# Side-chain swaps in a nanobody against a DUF1822 protein

The target was a DUF1822 family protein from Cyanobacteriota, possibly a single domain of it. Its site spanned strands and loops bearing both hydrophobic and charged side chains.

Target sequence: MDLGLQLDNQSMILLVALSAERNSEGTAPNGEESEVKILVRVHPVPEEPHLPPNLQLNLLTEGGEILQGVRSRDRDNYIQLREFQGTPGECFAIQLTLGTNNLTETFVI

Starting nanobody: QVQLQESGGGLVQPGGSLRLSCAASGFVHRIIAMRWYRQAPGEEREFVAFIRTSDGSTNYADSVKGRFTISRDNGKNTLYLQMNSLKPEDTAVYFCVARLVLEFPSWGQGTQVTVSS

Predicted starting complex, target first:
Amino acid sequence: MDLGLQLDNQSMILLVALSAERNSEGTAPNGEESEVKILVRVHPVPEEPHLPPNLQLNLLTEGGEILQGVRSRDRDNYIQLREFQGTPGECFAIQLTLGTNNLTETFVI
Amino acid sequence: QVQLQESGGGLVQPGGSLRLSCAASGFVHRIIAMRWYRQAPGEEREFVAFIRTSDGSTNYADSVKGRFTISRDNGKNTLYLQMNSLKPEDTAVYFCVARLVLEFPSWGQGTQVTVSS
Repeated sequence: MDLGLQLDNQSMILLVALSAERNSEGTAPNGEESEVKILVRVHPVPEEPHLPPNLQLNLLTEGGEILQGVRSRDRDNYIQLREFQGTPGECFAIQLTLGTNNLTETFVI
Repeated sequence: QVQLQESGGGLVQPGGSLRLSCAASGFVHRIIAMRWYRQAPGEEREFVAFIRTSDGSTNYADSVKGRFTISRDNGKNTLYLQMNSLKPEDTAVYFCVARLVLEFPSWGQGTQVTVSS
């Protein structure tokens, strides 16, 4: 899923890719639910070669705890969180910060 | 990050008992469930037991029901597996696994259990 965003008059694209993890033999151990792998990436719009520097990308729990983050440098073509996983129905938030501006998008897996 | 350390493995005779421990450290509040797995030489990992942190609900593999009990201490930093009526087929390396909120699971290094006369 691609989402066009604007932060501090800077346009960018948030990519959230979900893929179901196929368990061995199509079965999971007892007490284990389906796993979904999640990749989160931020790109500049096609018109721009690079992201603005010091763009902070964070993964938050529903309760607001930051679990991981990454910050853009001077000439990054994109920034990306470490791949993570969750289960269907689990919520997470993606927070983008640039200077004093921030934007939070909420997702349900 | 969460780190897991198993202990309590060893050599025991058939019909005997062992209690495995798994000490968790780091961001332990992020743990949402814990499991025991086992792996015998040349075989795939096999689910043994599960406990959910939110409500304490448990589940067991059919091969261990009635013999093994999974539990946690009041501090919720240590997971246990009480293994009774041990059989030679229970011989394996036992792994503690923590499932974390929005993260890949953490695995311990394993502890050897050997059931032999």

All structures and binding outcomes here came from prediction, and none was measured. Numbering ran sequentially along each chain, without an antibody scheme. Each step was built on and compared with the current lead, initially the starting nanobody. Swapped residues belonged to the binder, and their contact partners to the target.

## Step 1: L102M+F104Y

In CDR3, L102 packed against L67, F84, E90 and F92, and F104 against K37, E83, F84 and Q85. These swaps were predicted to weaken binding. No reliable pose emerged, so the cost could not be assigned to the flexible methionine or the added hydroxyl.

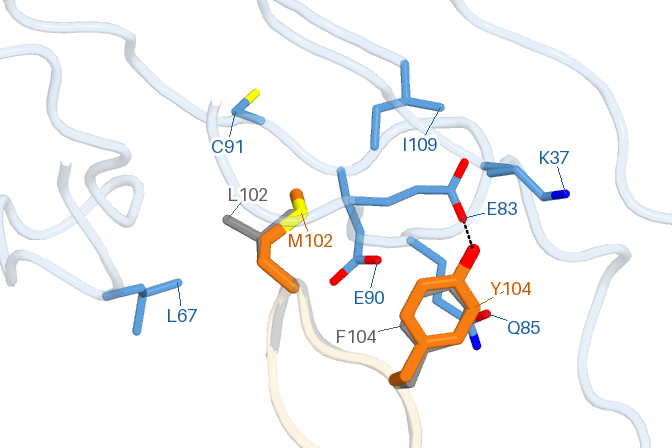
L102M+F104Y near target L67, E83 and E90, with old side chains gray, new ones orange and target residues blue. In every panel, a dashed line is a polar contact in that particular model; the text counts only contacts that most of the models share.

## Step 2: R35N+E103D

R35 in CDR1 rested on E32, while E103 formed a salt bridge with R82 and a backbone-to-backbone hydrogen bond with Q85. The modelled result was a gain, and this variant became the current lead. N35 had no steady contact, and D103 kept both interactions. The shorter acid may have held its bridge with less flexibility, though neither swap was isolated.

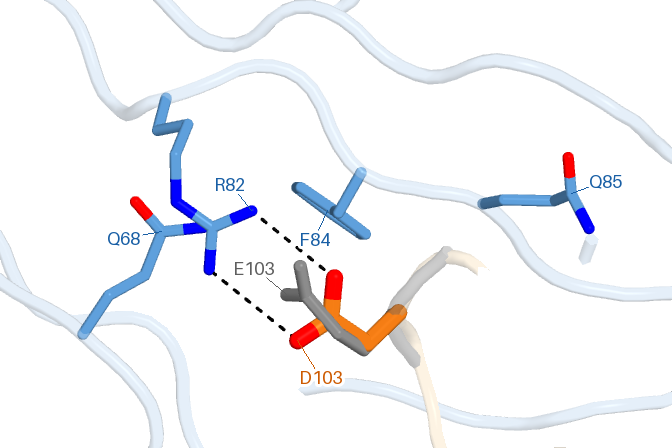
E103D beside target R82, F84 and Q85.

## Step 3: R30F+F104I

R30 in CDR1 paired with the charge of E65 and lay against L67, while F104 covered the patch around F84. Predicted binding fell sharply, and the complex could not be placed reliably. Removing a salt bridge and a flat aromatic surface together was a plausible cause.

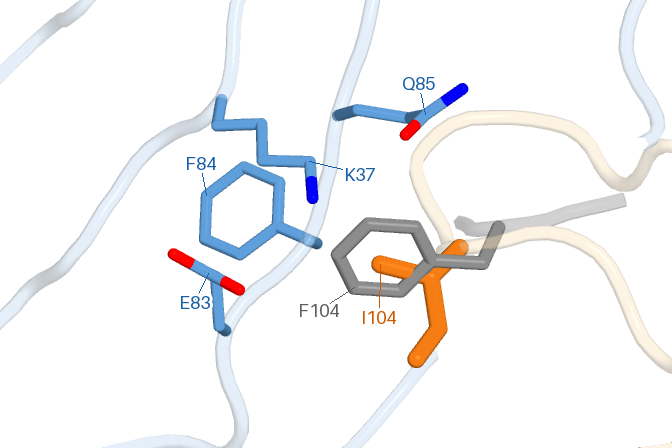
F104I beside target K37, E83, F84 and Q85.

## Step 4: L102M+D103S

L102 sat among L67, F84 and F92, and D103 bridged to R82. The pair greatly weakened computed binding, leaving no trustworthy pose. Serine could not supply the acid's charge, and methionine may have fitted the hydrophobic patch less well.

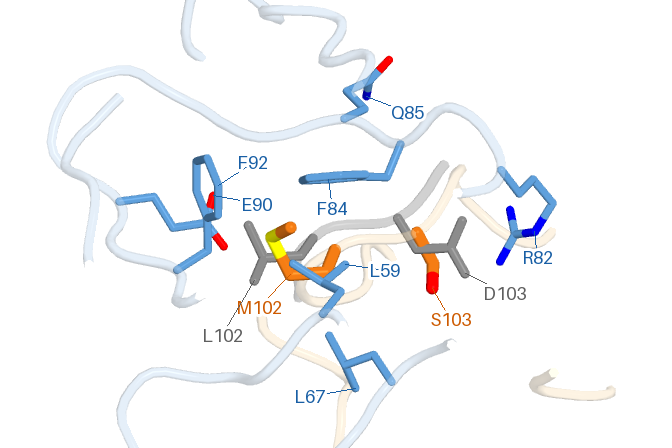
L102M+D103S laid onto the earlier design's pose, near target L67, R82 and F92.

## Step 5: V101T+L102I

V101 only grazed T61, L67 and E90, beside the well-packed L102. The swaps were predicted to hurt binding badly, and the pose became uncertain. Isoleucine branches closer to the backbone than leucine, so shape may have mattered, although the polar threonine could also have contributed.

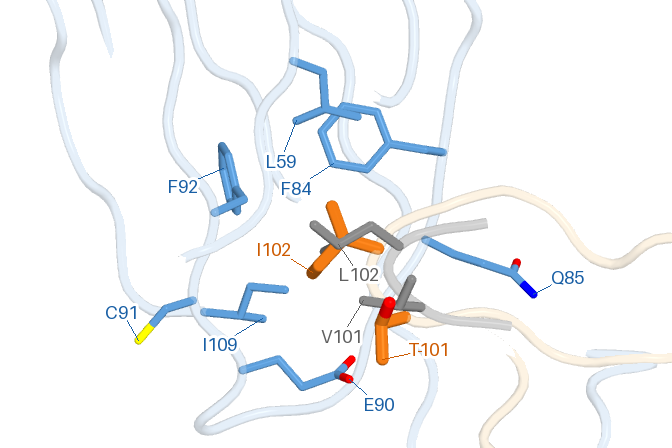
V101T+L102I near target F84, E90 and F92.

## Step 6: R99M+P105R

In the current lead's CDR3, R99 brushed E32 and T87, and P105 brushed Q85. With these swaps, binding would probably be severely compromised. No dependable pose was found, and such faint contacts did not explain the loss. Proline may have helped shape the loop.

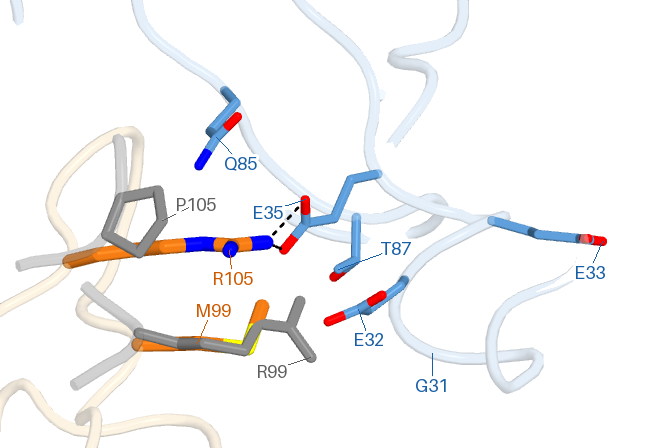
R99M+P105R near target E32, E35, Q85 and T87.

## Step 7: H29Y+V101M

H29 in CDR1 packed on and hydrogen-bonded to E65, while V101 sat loosely near T61, L67 and E90. The computed result was a large loss. Both replacements reproduced the old contacts, but binder R30 lost its salt bridge to E65, perhaps disturbed by the bulkier tyrosine next door.

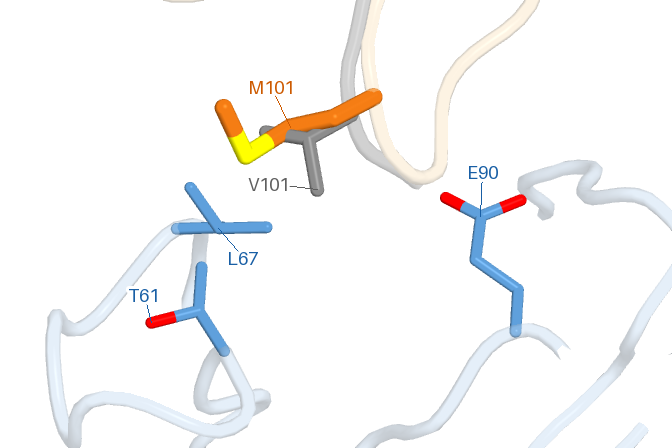
V101M beside target T61, L67 and E90.

## Step 8: F50L+D103P

F50 in CDR2 lightly touched N30, and D103 engaged R82 and the Q85 backbone. This variant greatly reduced predicted binding and gave no credible pose. Proline lacks both a charge and a backbone NH, so it probably suited that pairing poorly. The share due to F50L was unknown.

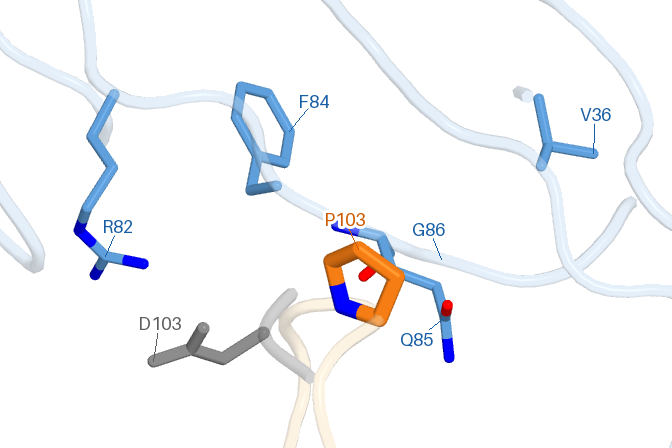
D103P laid onto the earlier design's pose, near target R82, F84 and Q85.

## Step 9: N59T+R99K

N59 in CDR2 skimmed P29 and N30, and R99 had only marginal contact with E32 and T87. The pair strengthened modelled binding and was carried forward as the current lead. T59 packed on P29, K99 packed on T27 and hydrogen-bonded to its backbone, and binder framework residue Y37 gained contact with E25. Together, the swaps seemed to let this target loop settle against the nanobody.

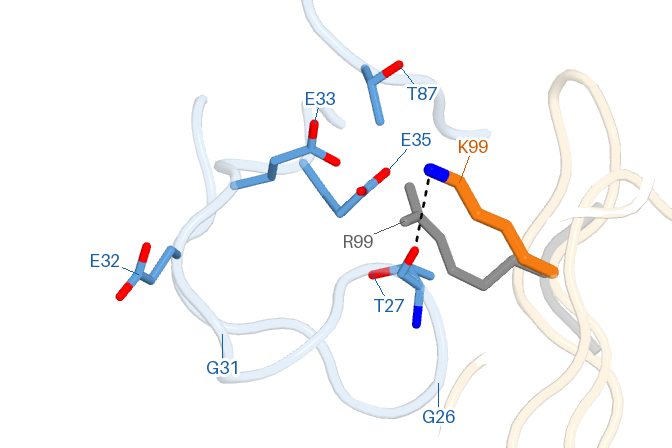
R99K near target G26, T27, E32 and T87.

## Step 10: V101K+L102F

V101 now packed on T61, and L102 had a backbone hydrogen bond to E90 alongside its usual packing. The swaps were predicted to hurt binding considerably. K101 still met T61, F102 additionally reached G86, and binder R30 gained hydrogen bonds to the I66 and L67 backbone.

However, the E90 bond disappeared, as did binder D103's backbone bond to Q85 and binder H29's packing on E65. The larger side chains may have pushed CDR3 out of alignment.

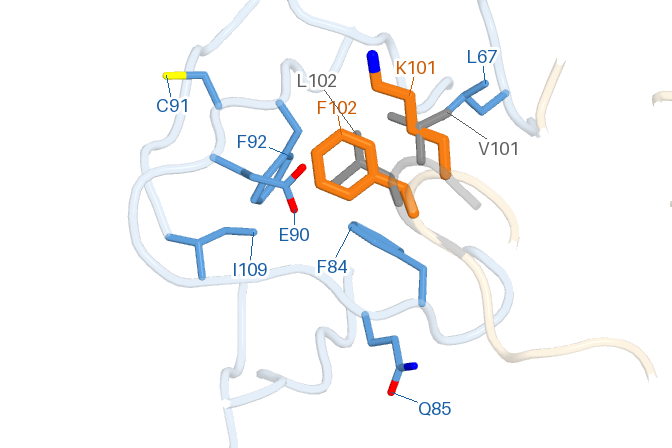
V101K+L102F near target L67, F84, Q85 and F92.

## Step 11: K99T+L102N

K99 held T27, and L102 occupied the patch lined by L67, F84 and F92. With this pair, binding would probably be far weaker. The pose was unresolved, but threonine likely lacked lysine's reach, and asparagine offered a polar amide to a largely oily surface.

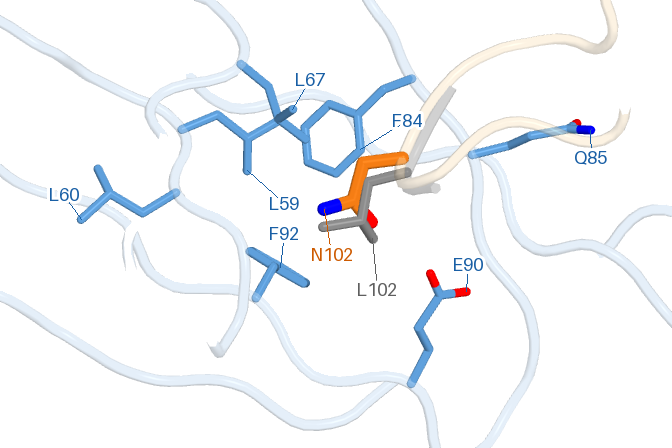
L102N laid onto the earlier design's pose, near target L67, F84 and F92.

## Step 12: D103K+P105F

D103 paired with R82, and P105 now lay against G26 and T27. The prediction was a steep loss, without a reliable pose. Lysine would have faced a like charge at R82, and phenylalanine may have crowded the target loop.

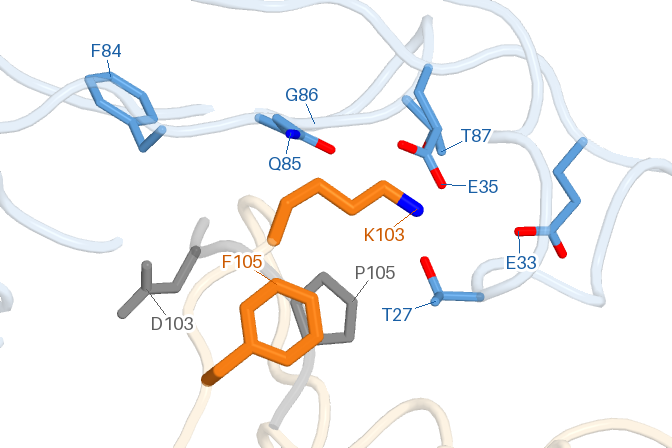
D103K+P105F near target T27, F84 and Q85.

## Step 13: V101A+D103Y

V101 touched T61, and D103 held R82 and Q85. Modelled binding dropped heavily. A101 made only faint contacts, while Y103 kept the Q85 backbone bond and packed on L67 and Q68 but formed no salt bridge.

Binder L102 gained a backbone bond to Q85 and binder F104 reached R82, but binder H29 left E65 and binder Y37 left E25. The new contacts apparently could not repay these losses.

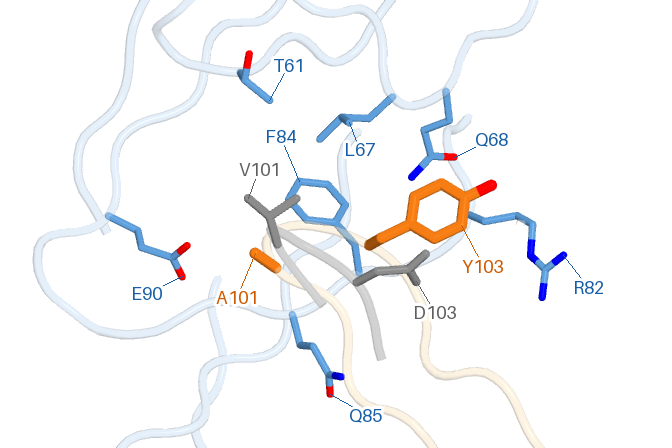
V101A+D103Y near target T61, L67, Q68 and R82.

## Step 14: L102R+F104Y

L102 and F104 both packed around F84, with L102 also reaching F92 and F104 reaching K37. The pair markedly weakened predicted binding. R102 formed a salt bridge with E90 and a hydrogen bond to the C91 backbone, and Y104 bonded to E21. Packing on F92 and K37 vanished, along with the backbone bond to E90, suggesting that the new polar contacts were a poor trade.

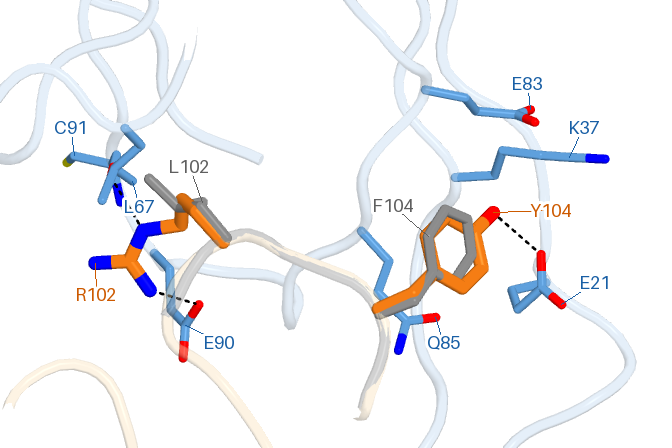
L102R+F104Y near target E21, K37, E90 and C91.

## Step 15: R30Y+N35D

R30 bridged to E65 and touched L67, while N35 by now packed on G26 and hydrogen-bonded to its backbone. These swaps were expected to hurt binding greatly. Y30 kept both partners, with a hydrogen bond replacing the salt bridge, and D35 had no stable contact. Binder H29 and Y37 lost E65 and E25, respectively. Aspartate lacks asparagine's side-chain donor, which may have loosened the acidic target loop.

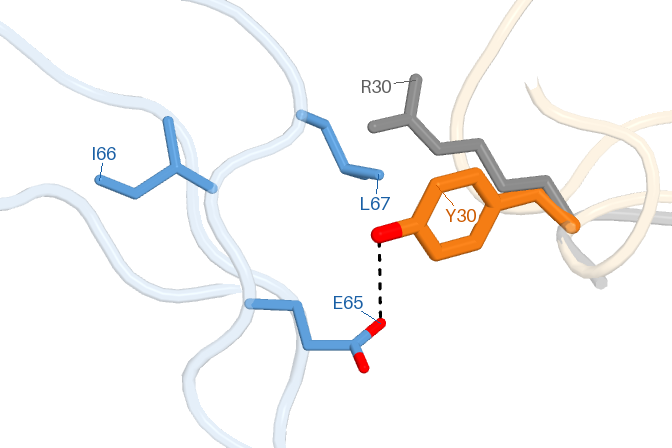
R30Y beside target E65, I66 and L67.

## Step 16: N35R+D103E

N35 held G26, and D103 held R82 and Q85. Restoring the starting residues was predicted to compromise binding severely. E103 kept both interactions, but R35 merely grazed N30 and G31, and the pose shifted. Binder Y37 lost E25 and G26, and binder K99 no longer packed on T27. Arginine may have been too long to fit under this loop, though it was not tested alone.

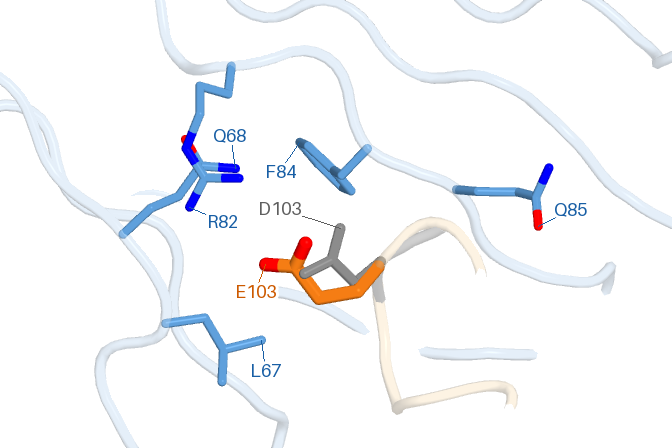
D103E beside target R82, F84 and Q85.

## The resulting design

The best design overall carried R35N+N59T+R99K+E103D, from steps 2 and 9. Its predicted binding was far better than the starting nanobody's, with moderate confidence in the interface.

Final nanobody: QVQLQESGGGLVQPGGSLRLSCAASGFVHRIIAMNWYRQAPGEEREFVAFIRTSDGSTTYADSVKGRFTISRDNGKNTLYLQMNSLKPEDTAVYFCVAKLVLDFPSWGQGTQVTVSS

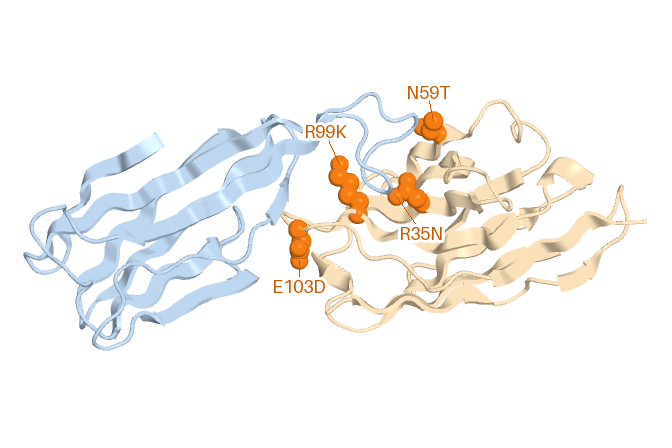
The final complex, with the target pale blue, the binder pale orange and side chains differing from the start as orange spheres.

## What this target wanted

Swaps always came in pairs, so preferences at single positions remained inferences. In the binder's CDR3, the predictions favored leucine at 102 against target L67, F84 and F92, an acid at 103 facing target R82, and phenylalanine at 104 against target K37 and E83 to Q85. In CDR1, they favored H29 and a positively charged R30 at target E65.

Along the target loop from E25 to N30, they favored binder N35 and K99 as hydrogen-bond donors to the backbone, with T59 and P105 providing compact packing. Binder framework residues Y37, R45, F47 and W107 also lined this loop, with R45 bridging to target E25.

The predictions argued against replacing binder L102, even with similar hydrophobic residues, removing the charges at binder positions 30 and 103, or gaining new contacts at the expense of established packing and backbone bonds.